Shaping a Minibinder Against a Methionine Sulfoxide Reductase

The target is peptide-methionine (R)-S-oxide reductase from Actinomycetes.

Target sequence: MSNSYRKTTEAVERLTPDQHRVTQKDGTEPAFRNEYWDNHEAGLYVDIVSGQPLFSSTDKYDSGTGWPSFTKPVDTDAVTTTTDRKLFMRRTEVRSAGADSHLGHVFDDGPRDAGGQRYCMNSAALRFVPVADLDAEGYGEYRDLFAPVVDELTDTEPAETAPTETPTERDAS

Starting binder sequence: QTYTLDEVIEIIAFKSMQLKKNAKSEEEKKKIEKAARKMILKAEKRYDGKDGGEIIKEFLKLLR

Here is the predicted structure of the unmutated complex.
Amino acid sequence: MSNSYRKTTEAVERLTPDQHRVTQKDGTEPAFRNEYWDNHEAGLYVDIVSGQPLFSSTDKYDSGTGWPSFTKPVDTDAVTTTTDRKLFMRRTEVRSAGADSHLGHVFDDGPRDAGGQRYCMNSAALRFVPVADLDAEGYGEYRDLFAPVVDELTDTEPAETAPTETPTERDAS
Amino acid sequence: QTYTLDEVIEIIAFKSMQLKKNAKSEEEKKKIEKAARKMILKAEKRYDGKDGGEIIKEFLKLLR
Repeated sequence: MSNSYRKTTEAVERLTPDQHRVTQKDGTEPAFRNEYWDNHEAGLYVDIVSGQPLFSSTDKYDSGTGWPSFTKPVDTDAVTTTTDRKLFMRRTEVRSAGADSHLGHVFDDGPRDAGGQRYCMNSAALRFVPVADLDAEGYGEYRDLFAPVVDELTDTEPAETAPTETPTERDAS
Repeated sequence: QTYTLDEVIEIIAFKSMQLKKNAKSEEEKKKIEKAARKMILKAEKRYDGKDGGEIIKEFLKLLR
């Protein structure tokens, strides 16, 4: 596939104020009050501006910081990095390669068994594509990342959700 | 000198990650995470737009 992901005027004009502030003005969302910090669904995170695939749920983990955190991008050339200086001498800013959207920062305090990096991303820069929608939205080449998760989907409706509707007609007898 | 609310929250998150790196157990890591989340949410309610430095000092005292 050619690298056709680009920033277009139309895509930027459709952003919400928060999405615009994050992706275009380098803003940061509130911790624990953003769309994906506690999203555990299986799927793909794409650039809200261009639709470029950036991160996979299979690389997502709970960092405890209140932002979605990933151990790596889906492809090494999906993002670019630059150094900025704020708070503690330096931080490494992460931007999308196609649309040049501000995404967040990468730190070297991630899980060692996954490469030691923590990509700390703003939810407003991302759009989540669930596994079930990958083919329909043109992301079918990423479906194989999720085979183990798909195998476990049948365990999500056990009795504990008390299916509860009207409890049985036992009351009538 | 002065900190925005976002900067306060980023400092708390960064410090919590440093403390977790030195934690001796998964239980200790979870306690640090819980304390950091509690303080971040408390900071969001208390931030008055003037100075986040006092909020940062309070967080650091909780971890002593």

All structures and binding effects described here are predicted by computation, and none is measured in a laboratory.

Problem: What does A13E, in the binder's first helix, do to the starting design?

Solution: It ranks far worse and is dropped. Binder Ala13 rests against target Trp67, while the glutamate variant cannot be placed reliably on the target. A larger, charged group may be awkward beside that aromatic ring in this design, but the cause remains uncertain.

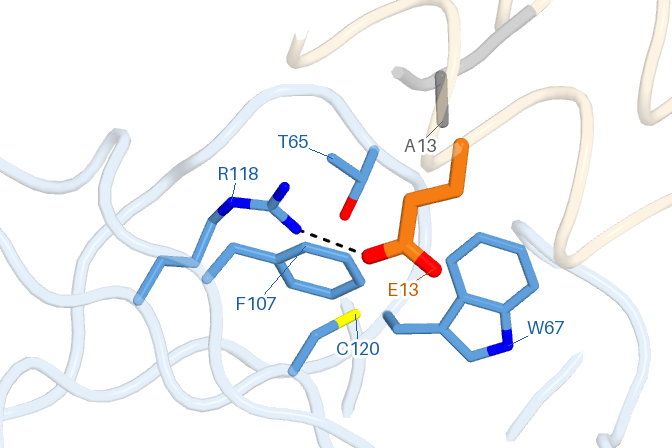
Binder mutation A13E, with the old side chain gray, the new one orange, and target residues including Trp67, Phe107 and Arg118 blue. Only one of the repeated predictions is pictured each time, with dashes for its possible hydrogen bonds; some don't hold up in repeat predictions, and the text doesn't count them.

Problem: How does R37L, in the binder's second helix, fare?

Solution: It is expected to reduce affinity, so the starting design stays. Binder Arg37 lies against target Phe32 and Trp37, and with leucine the binding arrangement becomes uncertain. Arginine's long reach and flat, charged tip may suit these aromatic rings better than a short, branched hydrocarbon.

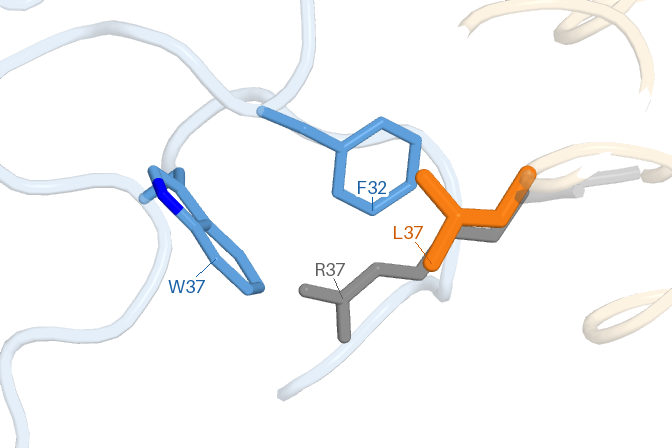
R37L overlaid on the earlier pose, beside target Phe32 and Trp37.

Problem: What if two binder glutamates, one in each of those helices, change together in E7H/E44K?

Solution: The pair is computed to be strongly unfavorable and is discarded. Binder Glu7 touches target Leu87, and binder Glu44 forms a salt bridge with target Arg33. The variant has no dependable placement. Lysine could repel that arginine, although this round cannot separate the two mutations.

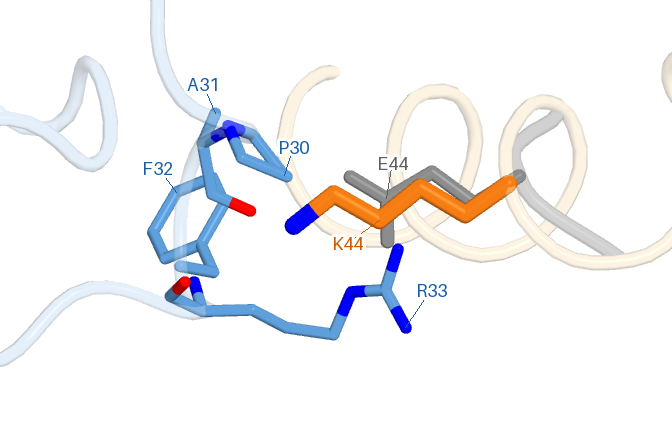
E44K overlaid on the earlier pose, near target Pro30, Ala31, Phe32 and Arg33.

Problem: What comes of shortening a side chain in the binder's first helix with M17S?

Solution: The design ranks better and becomes the running best. Binder Met17 lies against target Thr65, Asp109 and Arg118, whereas serine hydrogen bonds to that aspartate. Elsewhere, binder Ile11 gains contact with target Met89, binder Phe14 meets target Arg91, and binder Lys21 forms a salt bridge with target Asp108. A small hydroxyl plausibly suits this polar patch and lets the rest of the helix settle against the target.

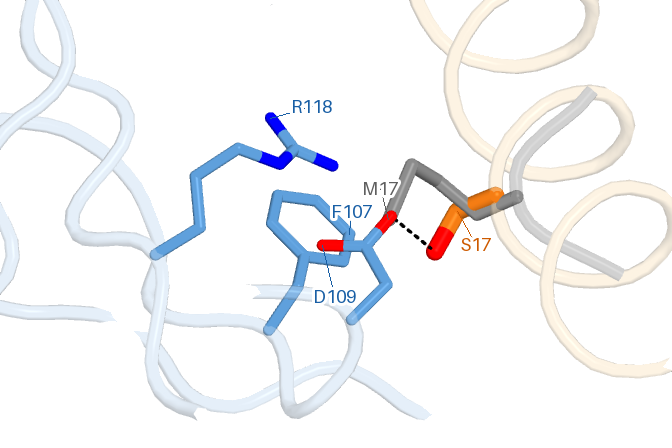
M17S with the old binder overlaid on the new pose, beside target Phe107, Asp109 and Arg118.

Problem: With Ser17 now in the binder, what is the effect of Y3K in its opening loop?

Solution: This variant is far inferior by the score and is set aside. Binder Tyr3 leans on target Leu87, and the lysine variant yields no trustworthy complex. Losing a ring from a hydrophobic contact may matter, but that alone does not explain so large a drop.

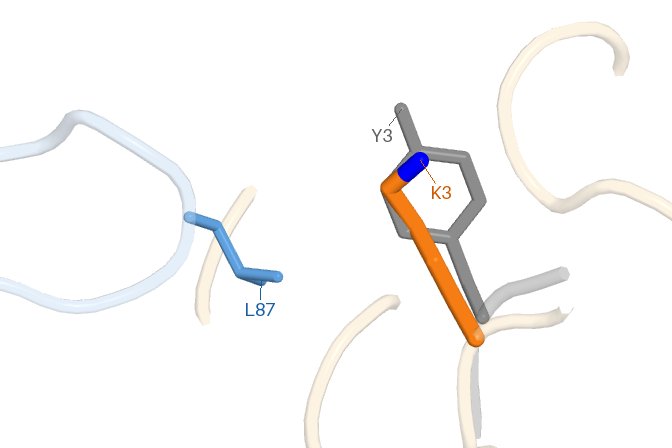
Y3K beside target Leu87.

Problem: How does the running best respond to K21L/K45A, which removes a lysine from each of its first two helices?

Solution: A large loss of affinity is predicted, and both lysines stay. Binder Leu21 still touches target Asp109 but cannot keep lysine's salt bridge to target Asp108. Binder position 45 has no lasting contact either way. Some contacts appear elsewhere, but binder Glu10, Ile11 and Phe14 lose their respective links to target Lys86, Met89 and Arg91. Removing a positive charge beside two aspartates is a likely cause, though neither mutation is tested alone.

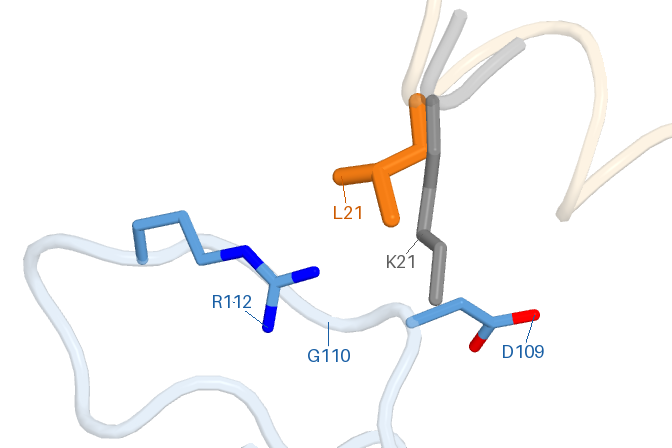
K21L with the old binder overlaid on the new pose, near target Asp109, Gly110 and Arg112.

Problem: Suppose methionine returns to the first helix while the second gains a serine, in S17M/E44S. What follows?

Solution: It ranks far worse, leaving the running best unchanged. Binder Met17 resumes its old contacts, and the hydrogen bond to target Asp109 disappears along with the gains at binder Ile11, Phe14 and Lys21. In the running best, binder Glu44 touches target Pro30 and hydrogen bonds to the backbone of target Ala31. Serine instead makes a backbone hydrogen bond with target Arg33. Both changes may contribute to the loss.

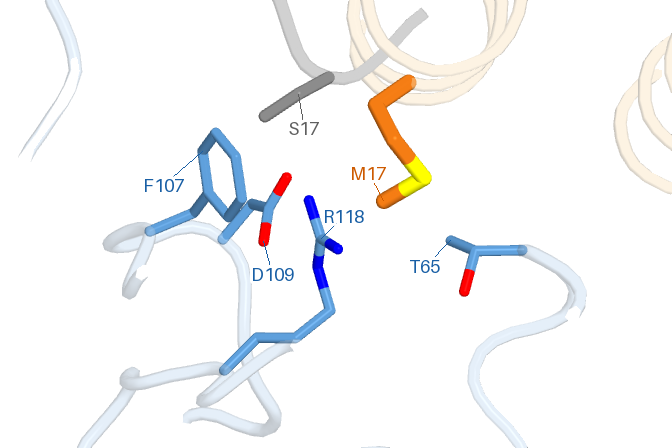
S17M among target Thr65, Phe107, Asp109 and Arg118.

Problem: What about E7W/E44Q, which trades two binder acids for an aromatic ring and an amide?

Solution: The combination is computed to be unfavorable and is not kept. Binder Trp7 keeps contact with target Lys86 but exchanges target Leu87 for Met89 and Arg91. Binder Gln44 preserves the hydrogen bond to target Ala31. Meanwhile, binder Glu10 and Lys21 lose their salt bridges to target Lys86 and Asp108, and binder Ala13 leaves target Trp67. The bulky ring may shift the first helix, but its effect is not isolated.

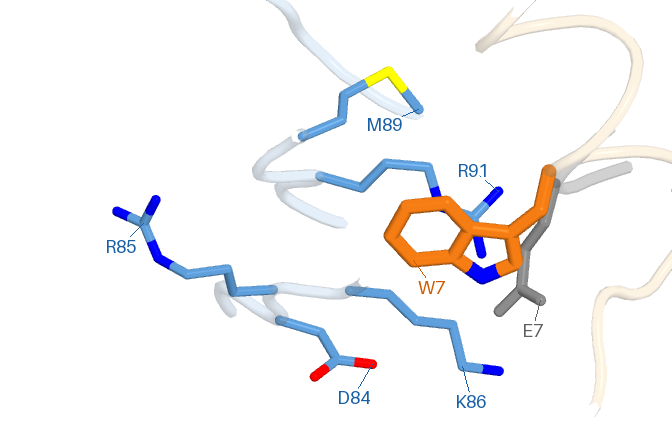
E7W with the old binder overlaid on the new pose, near target Lys86, Met89 and Arg91.

Problem: Where does F14K/K21G, with both mutations in the first helix, rank?

Solution: It ranks far worse and goes no further. Binder Phe14 sits against target Met89 and Arg91, and binder Lys21 pairs with target Asp108. Without them, the binder's position is unresolved. Lysine could be repelled by the target arginine, while glycine removes a charge partner and tends to destabilize helices, so either could be responsible.

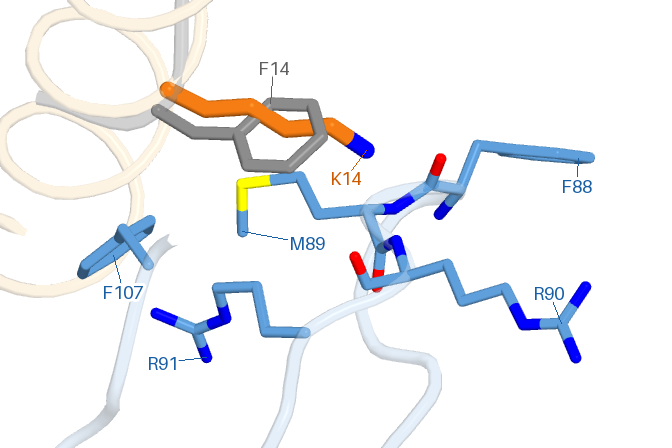
F14K overlaid on the earlier pose, near target Met89, Arg90, Arg91 and Phe107.

Problem: What happens when S17K puts a positive charge in the binder's first helix?

Solution: It is expected to reduce affinity sharply, so serine stays. Binder Ser17 hydrogen bonds to target Asp109, and although lysine could in principle pair with that acid, no reliable arrangement emerges. Since methionine also ranks below serine, the site seems to prefer a short side chain.

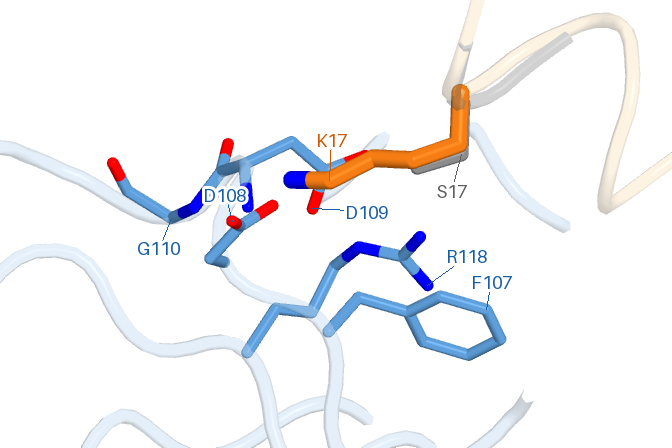
S17K overlaid on the earlier pose, near target Asp108, Asp109 and Arg118.

Problem: How does A13E fare now that the binder carries Ser17?

Solution: It ranks about the same as the running best and is not adopted. Binder Glu13 keeps alanine's contact with target Trp67, reaches target Phe107 and forms a salt bridge with target Arg118. The cost of drawing a charge out of water and between aromatic rings may cancel the benefit of that bridge. The contrast with the first round shows how much a mutation depends on the sequence around it.

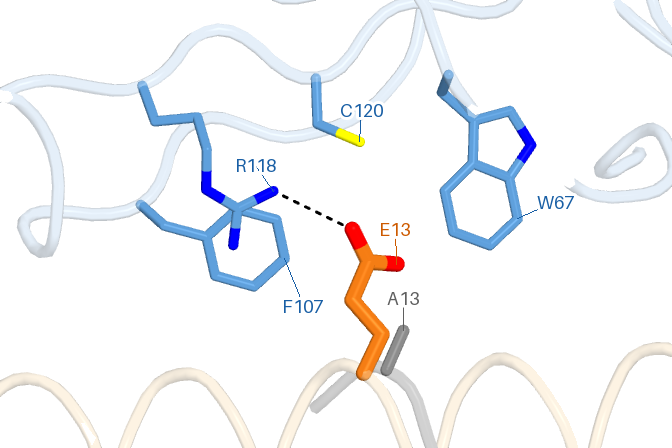
A13E among target Trp67, Phe107, Arg118 and Cys120.

Problem: Back in the binder's opening loop, what does Y3R do?

Solution: It is computed to be roughly neutral, and tyrosine is retained. Binder Arg3 gives up the contact with target Leu87 and finds no stable replacement. The ring therefore seems dispensable, and positive charge alone cannot account for the lysine result. The contacts do not explain why the two basic residues differ.

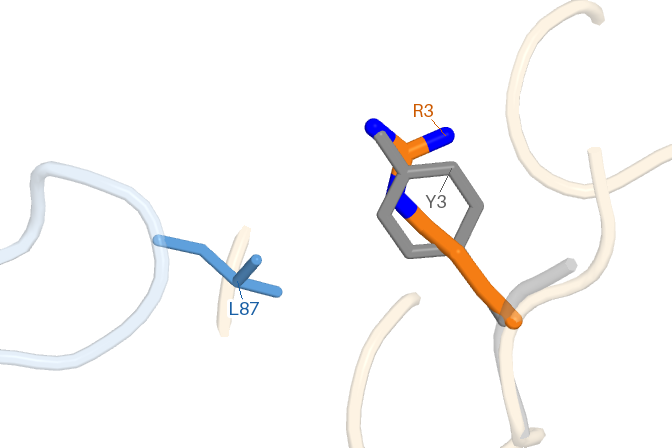
Y3R beside target Leu87.

Problem: What should we expect from E33V in the binder's second helix?

Solution: It is far inferior by the score, and glutamate remains. Binder Glu33 only grazes target Ser63 and Gly64, yet the valine variant has no well-defined position on the target. Such slight contact does not explain the result. Valine's branching close to the backbone may disturb the helix itself.

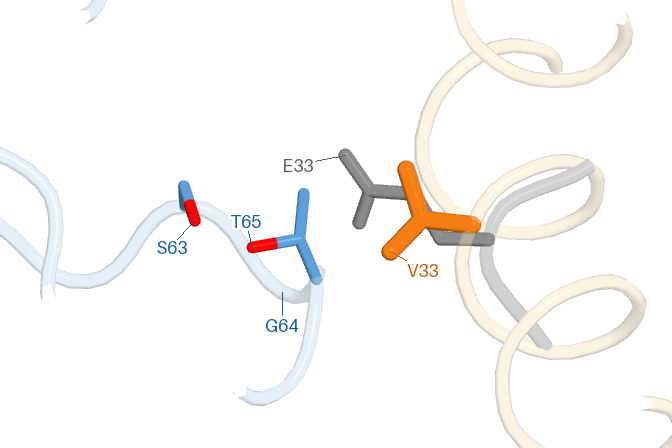
E33V overlaid on the earlier pose, near target Ser63, Gly64 and Thr65.

Problem: How does E44S/K61R, in the second and third helices, compare with the running best?

Solution: It ranks worse and is left behind. Binder Ser44 again makes a backbone hydrogen bond with target Arg33, replacing glutamate's contacts with target Pro30 and Ala31. Binder Lys21 also loses touch with target Asp109. Neither residue at binder position 61 engages the target consistently, so suspicion falls on serine's shorter reach, without proof from this pair.

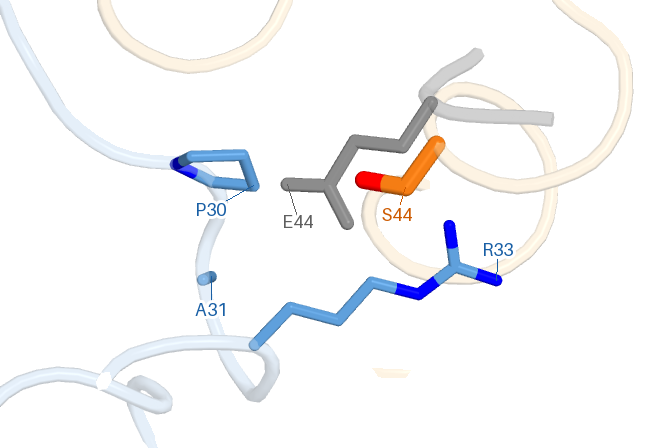
E44S beside target Pro30, Ala31 and Arg33.

Problem: What results from D6N/I40L, a conservative change in each of the first two helices?

Solution: The pair is expected to enhance affinity greatly, and it joins M17S in the running best. Binder Asp6 forms a salt bridge with target Arg21, whereas asparagine hydrogen bonds to both that arginine and the backbone of target Thr28. Its amide can donate as well as accept hydrogen bonds, which may suit this spot. Binder Ile40 only brushes target Ala31, while leucine, branching farther from the backbone, nestles against target Ala31 and Trp67. Both changes look useful, but neither can be credited alone.

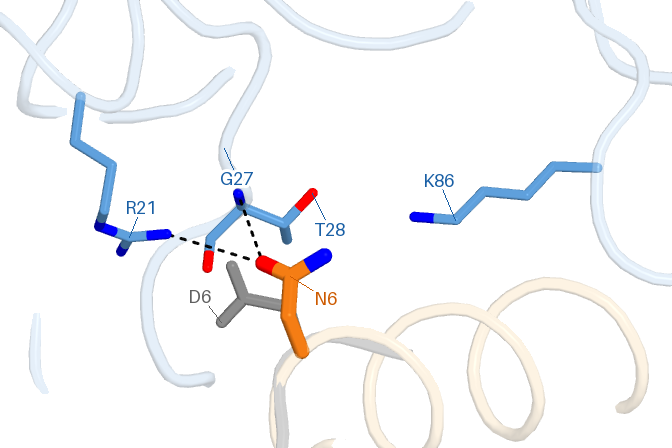
D6N among target Arg21, Gly27, Thr28 and Lys86.

Problem: On this new running best, what do the first-helix neighbors A13E/F14Y do?

Solution: Together they are inferior by the score, and neither is kept. Binder Tyr14 touches target Met89 and Arg91 just as phenylalanine does. Binder Glu13 again adds contact with target Phe107 and a salt bridge to target Arg118, but binder Asn6 loses its hydrogen bond to target Arg21. A gain at one point on the helix may come at a cost farther along it.

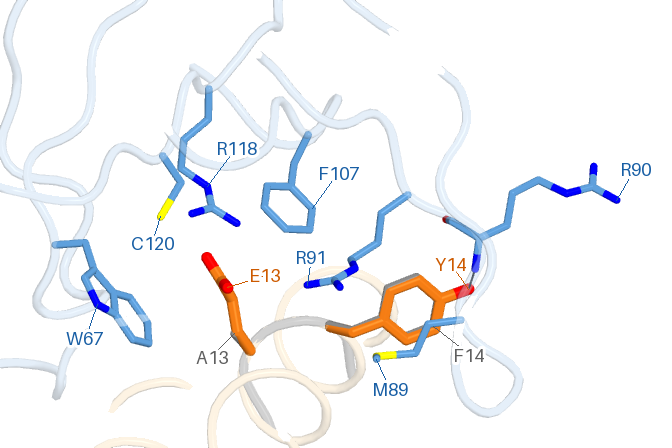
A13E and F14Y near target Trp67, Met89, Arg91, Phe107 and Arg118.

Problem: And if the first helix takes A13E/K15L instead?

Solution: The result is computed to be strongly unfavorable, so the running best holds. Binder Ala13 lies against target Trp67, while binder Lys15 has no regular partner on the target. The variant cannot be positioned with confidence, leaving open whether the added acid, the new hydrophobic residue or both are at fault.

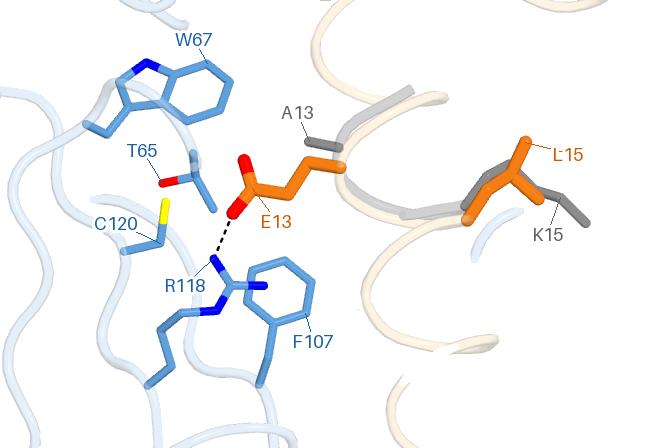
A13E and K15L, with target Thr65, Trp67, Phe107 and Arg118.

Problem: What does A13E do alone in a binder carrying Asn6, Ser17 and Leu40?

Solution: It ranks far worse, and alanine stays. Binder Glu13 touches target Trp67 and Phe107 and bridges to target Arg118, while the hydrogen bond from binder Asn6 to target Arg21 is lost again. Glutamate alone is thus enough to remove that bond in the model, which may help explain why it costs more here than before Asn6 arrives. The contacts do not show why the drop is milder alongside F14Y.

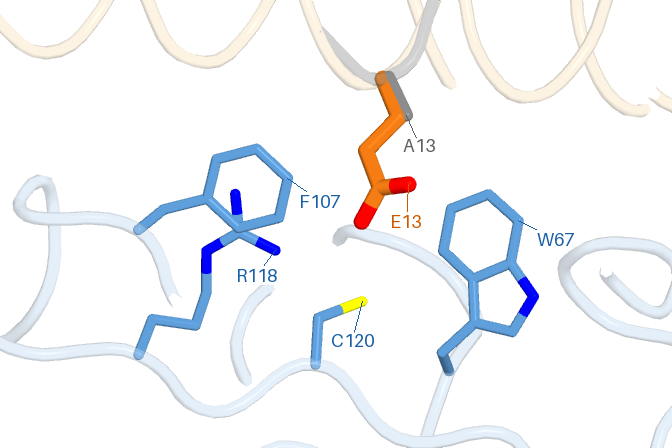
A13E beside target Trp67, Phe107, Arg118 and Cys120.

Problem: What is the effect of E44S by itself in the second helix?

Solution: It is expected to reduce affinity greatly and is not adopted. Binder Glu44 rests on target Pro30 and hydrogen bonds to the backbone of target Ala31, whereas the serine variant gives no reliable complex. Serine is probably too short to keep this hold, consistent with both earlier pairs containing it.

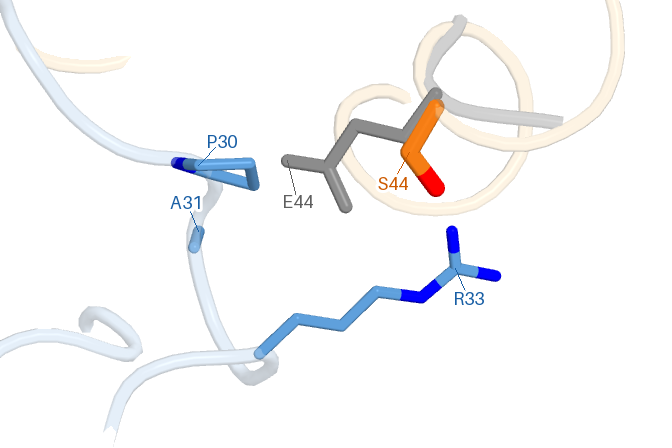
E44S overlaid on the earlier pose, near target Pro30, Ala31 and Arg33.

The best design overall carries D6N/M17S/I40L, ranks far better than the start and has a confidently predicted interface. Its sequence is: QTYTLNEVIEIIAFKSSQLKKNAKSEEEKKKIEKAARKMLLKAEKRYDGKDGGEIIKEFLKLLR

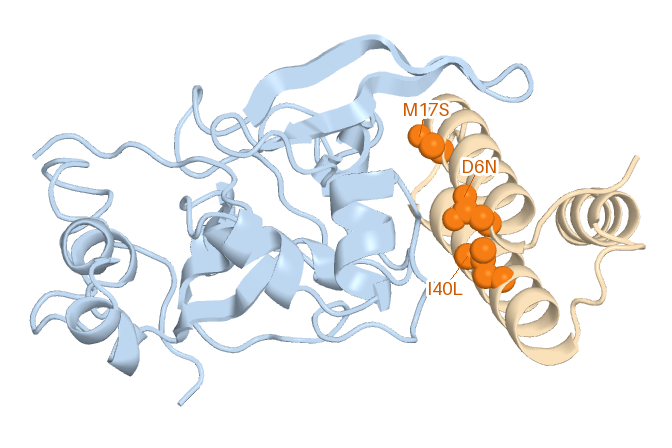
The whole final complex, with the target pale blue, the binder pale orange and the side chains changed by D6N/M17S/I40L as orange spheres.

What, then, does this target want? The predictions favor a first helix that combines nonpolar contact with well-placed polar groups. Binder Ile9 and Ala13 meet target Trp67, binder Ile11 covers target Leu87 and Met89, and an aromatic ring at binder position 14 lies against target Met89 and Arg91. Around these, binder Glu10 pairs with target Lys86 and Arg91, a small hydroxyl at binder position 17 bonds to target Asp109, and binder Lys20 and Lys21 pair with target Asp109 and Asp108.

The predictions also favor an amide at binder position 6, facing target Arg21 and Thr28, together with leucine at binder position 40, against target Ala31 and Trp67. The rest of the second helix does best with binder Arg37 beside target Phe32, binder Glu44 reaching the backbone of target Ala31, and binder Glu33 retained despite its slight contact.

In the binder, they argue against long side chains at position 17, serine at 44, leucine at 37, valine at 33 and lysine at 3. Replacements of binder Glu7 or Lys21 also rank worse, though these appear only in pairs. Glutamate at binder position 13 never ranks better than alanine even when it adds a salt bridge, so a new contact is best judged by what happens to the whole interface.